# Mutations in an antibody Fv against Helicobacter acylphosphatase

Target, Helicobacter acylphosphatase: MIKTLKIKVTGKVQGVGYRKFSKAKADALKITGWSKNLSDGSVEIYAQGDGVHLENFLSLLKTGPIKAQVEDVKFETIADQNFSHFEILE

Starting Fv, numbered sequentially along each chain: VH: QVQLVQSGAEVKKPGASVKVSCKASGYTNLYFFINWVRQAPRQGLEWMGMILLADDQTRYAQKFKDRVTMTRDTSTSTVYMELSSLRSEDTAVYYCARPGQYELSPERLEYWGQGTLVTVSS VL: DIVMTQTPLSLSVTPGQPASISCRSSESLQVSEGNTTLYWYLHKPGQPPQLLIYLASNRESGVPDRFSGSGSGTDFTLKISRVEAEDVGVYYCMQNKRIPYTFGGGTKVEIK

Here is the predicted structure of the unmutated complex.
């Protein structure tokens, strides 16, 4: 079933290749949306895809790239949106 | 049906290495972490680390970081855990485990291998 | 690392009587509404660990309804309403909110 998540990743997650990591994994899992650095030091991600693939994606986000220190991955299900691909914002 | 089948028991001397295999079957999605958990005699369960079957991404518990290597062979759907510089306290049953395939359920270790006893003795 | 503390270390229970096991985490395990990354396992000698409860309160398929999990934040409880002989073993809580994943020290349940 297609679902859309709003995700917030906290920890040492900016300046470590996190958004590039998230795009690579999203593309592999056929997930659309975007990732963006927020001013509070977190990474915000909107992810739309198959519910099982979204679970795989959340597990990957928990690890992050090698230089990241992921403290928390919080998410909520939101209404579906129109995304054509996964992109890095800003 | 998901199954995890591990290699057989091993007896090793201190200072040697051991490589335990875990063959996974019953699925086509490779975007799950295979976790390694051990239990020494009279001890609790201890997470050692994990490897993503899809692309060799690994994460190790700090305790094992300098002695453990996890690898995979996607053609056989097999992961390996190698522990080097063995000590007597590494005597344990070693388990591989993976999560089920559920929508939006955080990783839960539903499927476990049968376990591999590694005995380290002089 | 998230520290998981279980009490008691052991229980000796008359068959048919209830049992209660406590687990406390060093920080909140909640990652979203309805998702608390706390799990309960039963480990019997000679067998792999068996998942009983996921996300603090959900029974895994095939687990008898005498098992229930409760709690939130940092304090969690596994209850067995009527202990049976097959329930003997060591019970562990576990968190997977953050790497490394950590287990509680275990609670041994035996029949007296």
């Amino acid at each position: 079933m297609i679902k859309t998540l709003k995700i917030k990743v906290t920890g040492k997650v900016q300046g470590v290749g996190y958004r590039k990591f998230s795009k690579a994994k999203a593309d592999a899992l056929k997930i659309t949306g975007w990732s963006k650095n927020l001013s509070d030091g977190s990474v915000e991600i909107y992810a739309q895809g198959d519910g099982v693939h979204l679970e795989n994606f959340l597990s990957l986000l928990k690890t992050g790239p090698i230089k990241a220190q992921v403290e928390d991955v919080k998410f909520e299900t939101i209404a579906d949106q129109n995304f054509s691909h996964f992109e890095i914002l800003e | 049906q998901v199954q995890l089948v591990q290699s057989g028991a091993e007896v090793k001397k201190p200072g040697a290495s051991v490589k335990v295999s875990c063959k996974a079957s019953g699925y086509t999605n490779l975007y799950f972490f295979i976790n390694w958990v051990r239990q020494a005699p009279r001890q609790g369960l201890e997470w050692m680390g994990m490897i993503l079957l899809a692309d060799d991404q690994t994460r190790y518990a700090q305790k094992f970081k300098d002695r453990v290597t996890m690898t995979r062979d996607t053609s056989t759907s097999t992961v390996y855990m190698e522990l080097s510089s063995l000590r007597s306290e590494d005597t344990a049953v070693y388990y591989c485990a993976r999560p089920g395939q559920y929508e939006l359920s955080p990783e839960r270790l539903e499927y476990w291998g049968q376990g591999t006893l590694v005995t380290v003795s002089s | 690392d998230i520290v998981m503390t279980q009490t008691p270390l052991s229980l000796s229970v008359t068959p048919g009587q209830p049992a209660s096991i406590s687990c406390r985490s060093s920080e909140s395990l909640q990652v979203s509404e309805g998702n608390t990354t706390l799990y309960w396992y039963l480990h019997k000698p000679g067998q792999p660990p068996q998942l009983l409860i996921y996300l603090a309160s959900n029974r895994e398929s095939g687990v008898p309804d005498r098992f229930s999990g409760s709690g939130s934040g940092t304090d969690f409880t596994l209850k067995i309403s009527r202990v049976e002989a097959e329930d003997v073993g060591v019970y562990y809580c576990m968190q997977n909110k953050r790497i490394p994943y950590t287990f509680g020290g275990g609670t041994k349940v035996e029949i007296k």

Every outcome here comes from evaluating a predicted interface, so structures and results alike are computed, not measured.

## H:E103S

H:E103 lies in CDR-H3 (H: and L: mark the binder's heavy and light chains; target residues have no prefix). It forms a salt bridge with K3, hydrogen-bonds to the M1 backbone and rests against G51 and V52, though near the like-charged D50.

With serine, the predicted effect is strongly negative. The mutant has no reliable placement on the target, so new contacts cannot be read. Serine probably lacks the reach to replace glutamate's interactions.

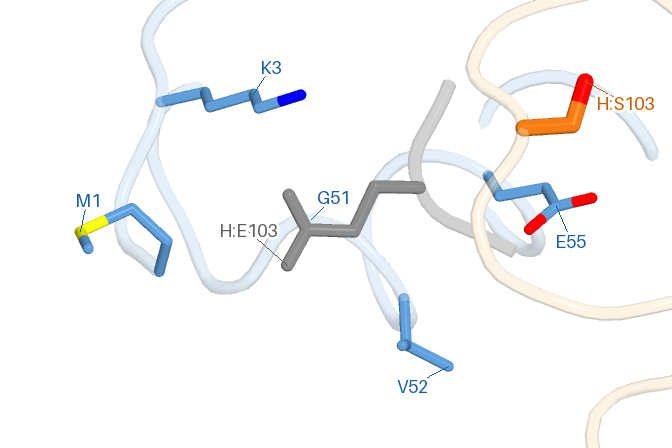
H:E103S, with the old side chain gray, the new one orange and target residues M1, K3, G51, V52 and E55 blue. These views use one predicted model apiece and draw its polar contacts as dashes; a bond that most other predictions lack is treated as absent in the text.

## L:V31W

L:V31, in CDR-L1, grazes the target strand from D72 to F75. The tryptophan mutant scores far below the starting design, and its docking is uncertain. Light contact need not mean spare room: an indole may be too large to fit between loop and strand.

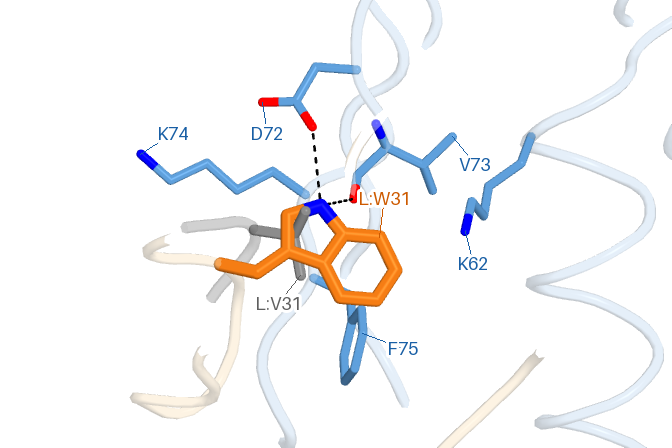
L:V31W beside target residues K62, D72, V73, K74 and F75.

## H:E103Y

Tyrosine now replaces the glutamate that engages M1, K3, G51 and V52. The mutation is computed to be highly unfavorable, and no dependable complex emerges. Since a large polar residue fares poorly just as a small one does, glutamate's charge or shape may matter more than bulk.

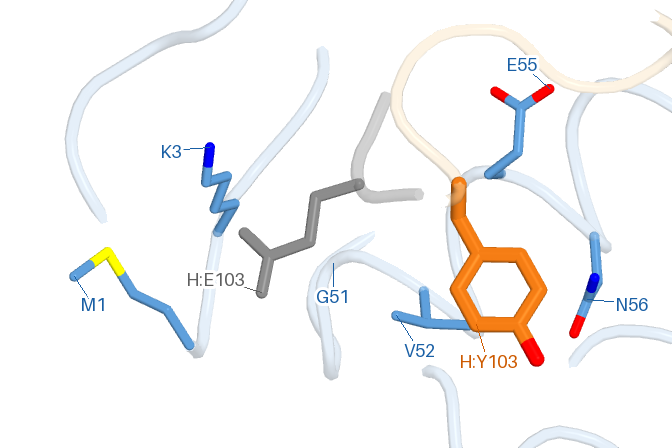
H:E103Y laid onto the earlier design's pose, near target residues M1, K3, G51 and V52.

## H:N29S/H:Q57N

H:N29 in CDR-H1 hydrogen-bonds to N56, while H:Q57 in CDR-H2 lies against F21 and hydrogen-bonds to T63. With both shortened, the mutant scores far below the start and cannot be placed with confidence. The new side chains may fall short of their partners on the target's helices, but neither mutation can be blamed individually.

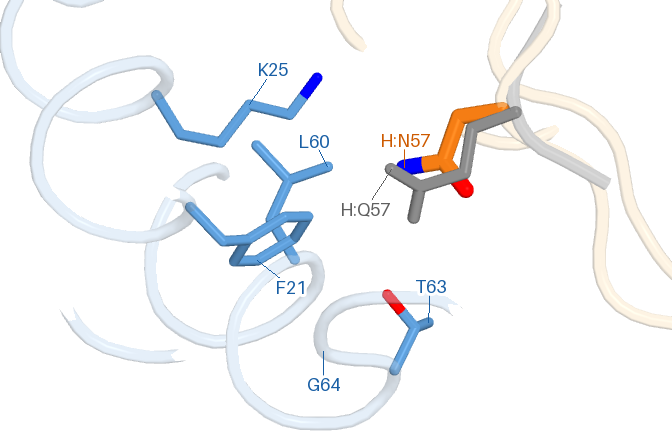
H:Q57N overlaid on the earlier design's pose, with target residues F21, K25, L60, T63 and G64.

## L:K97F

L:K97, in CDR-L3, rests against D72 and forms a salt bridge with it. The predicted effect of phenylalanine is strongly negative, leaving the binding geometry unresolved. An aromatic ring cannot compensate a carboxylate as lysine does, so the lost charge pair is a likely cause.

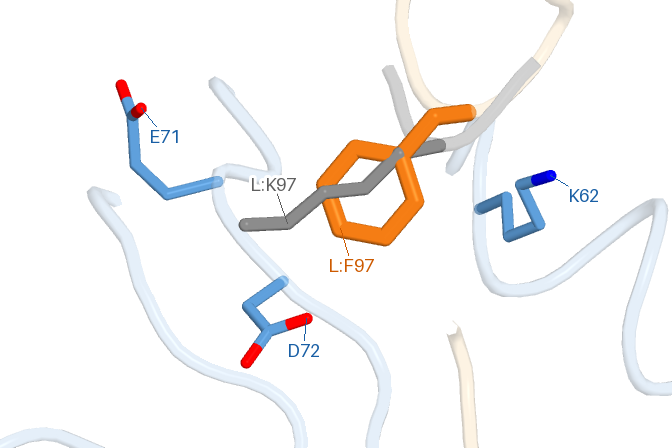
L:K97F with target residues K62, E71 and D72.

## H:E103W/L:N35R

Tryptophan replaces the glutamate that bonds to M1 and K3, and arginine replaces a CDR-L1 asparagine that only brushes F75. The modelled interface deteriorates, and the start remains the best design so far.

H:W103 packs against K3, G51 and E55, while L:R35 contacts F75 and forms a salt bridge with E55. These gains apparently do not repay the loss of glutamate's polar bonds and of the hydrogen bond from H:Q57 to T63. The two mutations' shares cannot be separated.

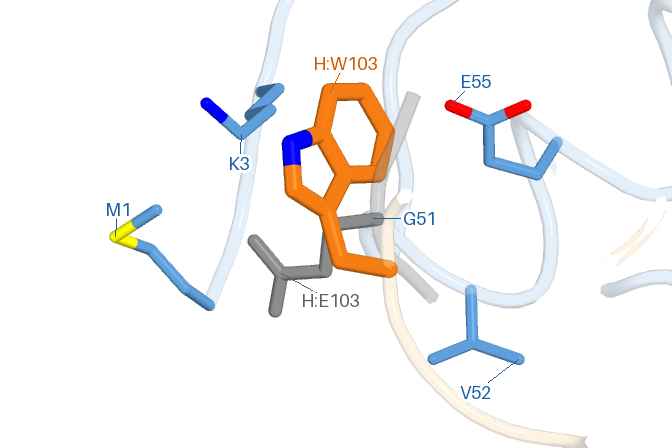
H:E103W among target residues M1, K3, G51, V52 and E55.

## H:S105G

H:S105, in CDR-H3, makes only marginal contact with the helical residue E55. Glycine is computed to be favorable, and this mutant becomes the best design so far.

H:G105 touches E55 just as lightly, so the contacts do not explain the gain. Glycine may allow a backbone conformation that is costly for serine.

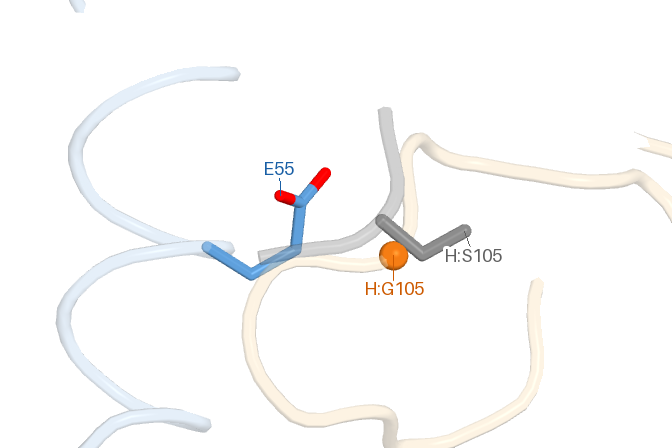
H:S105G next to target residue E55.

## L:N35F

With H:S105G carried forward, phenylalanine replaces the asparagine at the edge of F75. The mutant scores far below the best design so far and yields no trustworthy pose. Pairing aromatic rings is chemically plausible, but the surrounding loops may not accommodate the larger residue in this background.

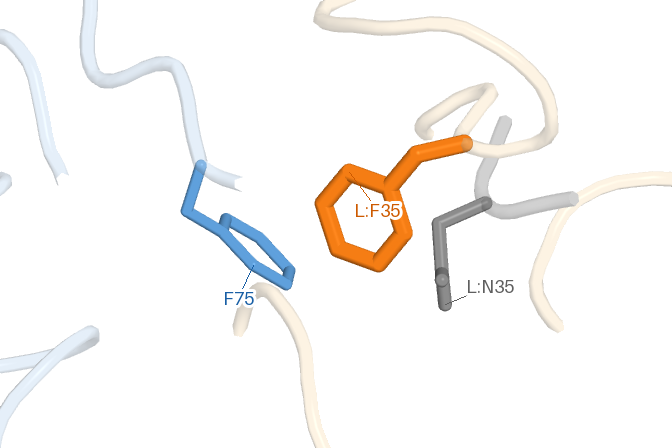
L:N35F alongside target residue F75.

## L:N96Y/L:I99D

In CDR-L3, L:N96 hydrogen-bonds through its backbone to K62, and L:I99 leans on T63. The pair of mutations is computed to be very unfavorable, with no convincing docked arrangement. Tyrosine could crowd the end of the target helix, and aspartate could bury a charge where isoleucine offers nonpolar packing. Either or both may be responsible.

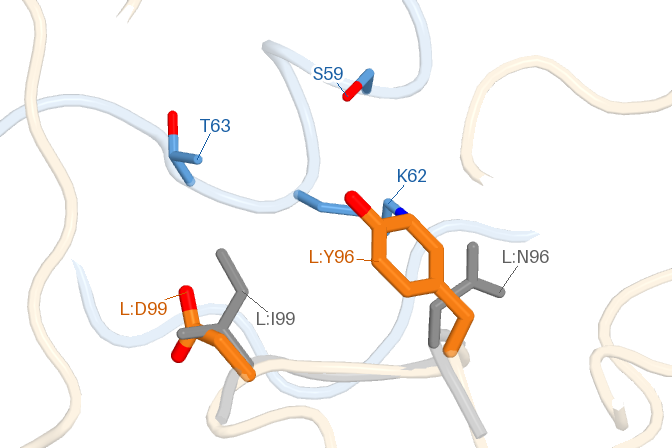
L:N96Y/L:I99D placed on the earlier design's pose, beside target residues S59, K62 and T63.

## H:P106G

H:P106 follows H:G105 in CDR-H3 and scarcely reaches E55. With glycine here, the modelled interface improves greatly, and H:S105G/H:P106G becomes the best design so far.

The backbones of H:L104, H:G105 and H:G106 now all hydrogen-bond to E55. H:E103 gains packing against K3, although H:L52 loses its packing against L60. Proline restricts the backbone and has no amide hydrogen to donate. Glycine supplies both flexibility and that hydrogen, which probably lets the loop close around E55.

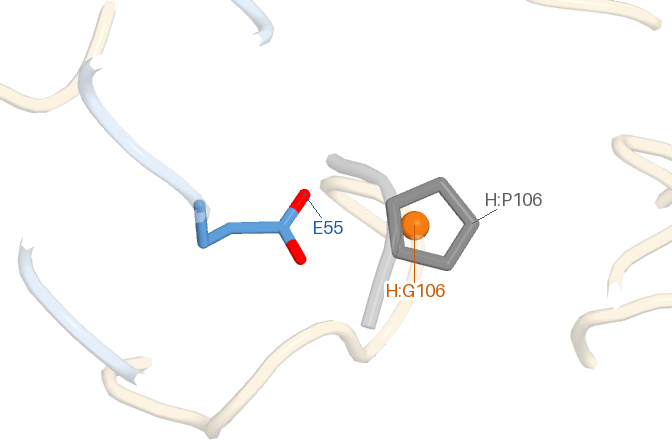
H:P106G shown with target residue E55.

## H:Y102S/L:N35F

H:Y102 in CDR-H3 skims V52 and E55, while L:N35 now packs against F75. The predicted effect of changing both is positive, and both mutations are carried forward.

L:F35 lies against F75, and H:S102 only grazes G51, V52 and E55. Packing appears between H:L104 and E55 and between L:V31 and K74, while H:Q57 loses its hydrogen bond to T63 and H:E103 its packing against K3. L:N35F is strongly unfavorable in its earlier setting, so its effect seems to depend on context. The smaller H:S102 or the more flexible CDR-H3 may make room for it, but neither new mutation can take the credit alone.

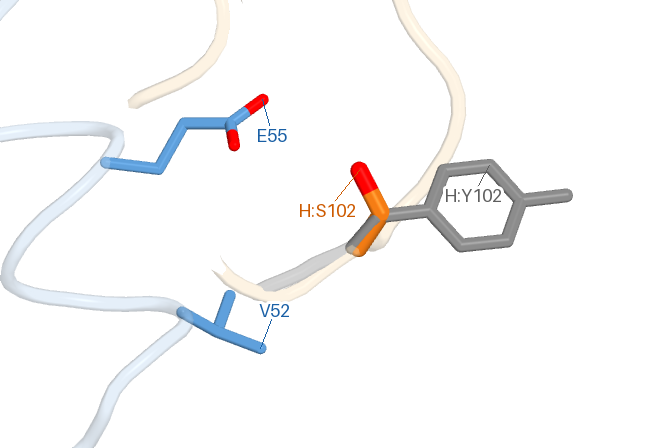
H:Y102S near target residues V52 and E55.

## H:E107P

H:E107, in CDR-H3, contacts E55 and S59 and hydrogen-bonds to E55 through its backbone, despite their like charges. With proline, the modelled interface deteriorates sharply.

H:P107 makes only faint contact with E55, S59 and K62. H:F32 loses its packing against V52 and N56, as does L:V31 against K74, though H:Y31 gains contact with A28. Proline's rigidity and missing amide hydrogen probably cost more than removing the repulsion gains.

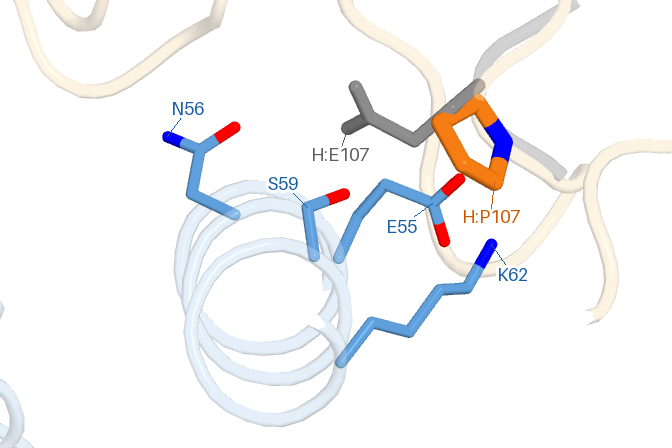
H:E107P with target residues E55, N56, S59 and K62.

## L:S32M

L:S32, in CDR-L1, sits against F75 and hydrogen-bonds to its backbone. The methionine mutant scores far below the best design so far, and its position on the target is uncertain. Methionine has no hydroxyl to keep that bond and may be too long for such a close approach to the strand.

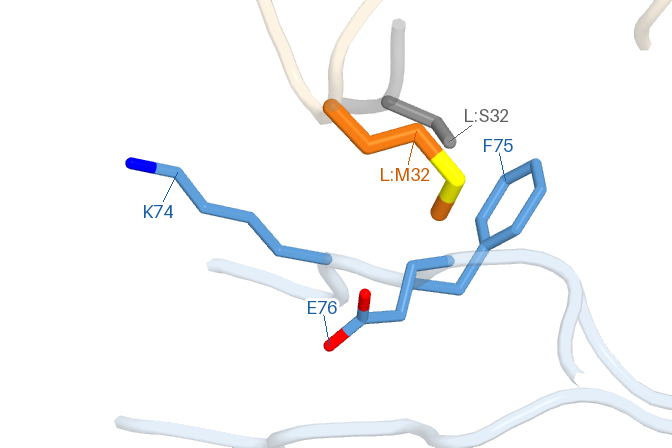
L:S32M superimposed on the earlier design's pose, by target residues K74, F75 and E76.

## H:D55E

H:D55, in CDR-H2, forms a salt bridge with K25 on a target helix. The predicted effect of glutamate is roughly neutral, and aspartate stays. H:E55 keeps the salt bridge and adds packing against K25, suggesting that the flexible lysine can meet an acid of either length.

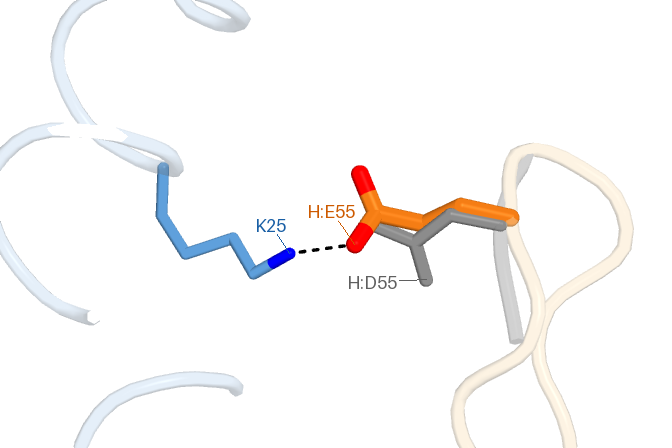
H:D55E opposite target residue K25.

## H:E103L

In the best design so far, H:E103 hydrogen-bonds to the M1 backbone and packs against M1, G51 and V52, still near D50 but without its salt bridge to K3. Leucine is computed to be strongly unfavorable.

H:L103 contacts K3 and G51 but loses the bond to M1. H:F32 also loses packing against V52 and N56, and H:L104 against L54. Glutamate's polar tip may therefore help seat the neighboring loops even without the salt bridge.

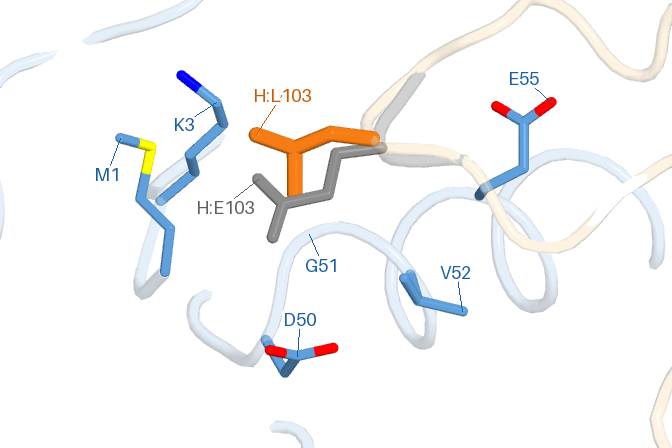
H:E103L amid target residues M1, K3, D50, G51, V52 and E55.

## H:Y102S/H:S105G/H:P106G/L:N35F

The best design overall carries these four mutations and scores far above the start, with a confidently predicted interface.

Its sequence: VH: QVQLVQSGAEVKKPGASVKVSCKASGYTNLYFFINWVRQAPRQGLEWMGMILLADDQTRYAQKFKDRVTMTRDTSTSTVYMELSSLRSEDTAVYYCARPGQSELGGERLEYWGQGTLVTVSS VL: DIVMTQTPLSLSVTPGQPASISCRSSESLQVSEGFTTLYWYLHKPGQPPQLLIYLASNRESGVPDRFSGSGSGTDFTLKISRVEAEDVGVYYCMQNKRIPYTFGGGTKVEIK

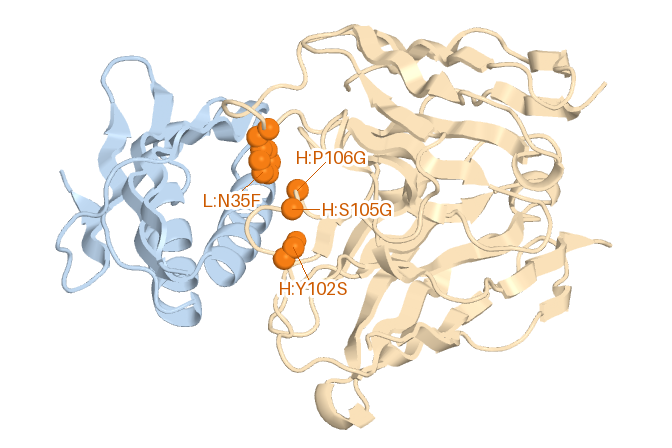
The whole final complex, with the target pale blue, the binder pale orange and side chains that differ from the start as orange spheres.

## What the predictions favor

At the target helix bearing E55, the predictions favor a CDR-H3 that offers its backbone. Glycines at H:105 and H:106 suit the hydrogen bonding from H:L104 through H:E107, while proline at H:106 or H:107 is disfavored. Near M1, G51 and V52, glutamate is preferred at H:103 over serine, tyrosine and leucine; tryptophan, tested only in a pair, also scores below it.

Along the strand from E71 to F75, the predictions favor compact residues, valine at L:31 and a hydrogen-bonding serine at L:32, over bulky ones. Phenylalanine at L:35 is supported only together with H:S102 and the two glycines.

Complementary charges complete the modelled interface: lysine at L:97 for D72, and either acid at H:55 for K25. Paired mutants give more tentative support for keeping H:N29 and H:Q57 at their present lengths, and for avoiding bulk at L:96 together with an acid at L:99, beside K62 and T63.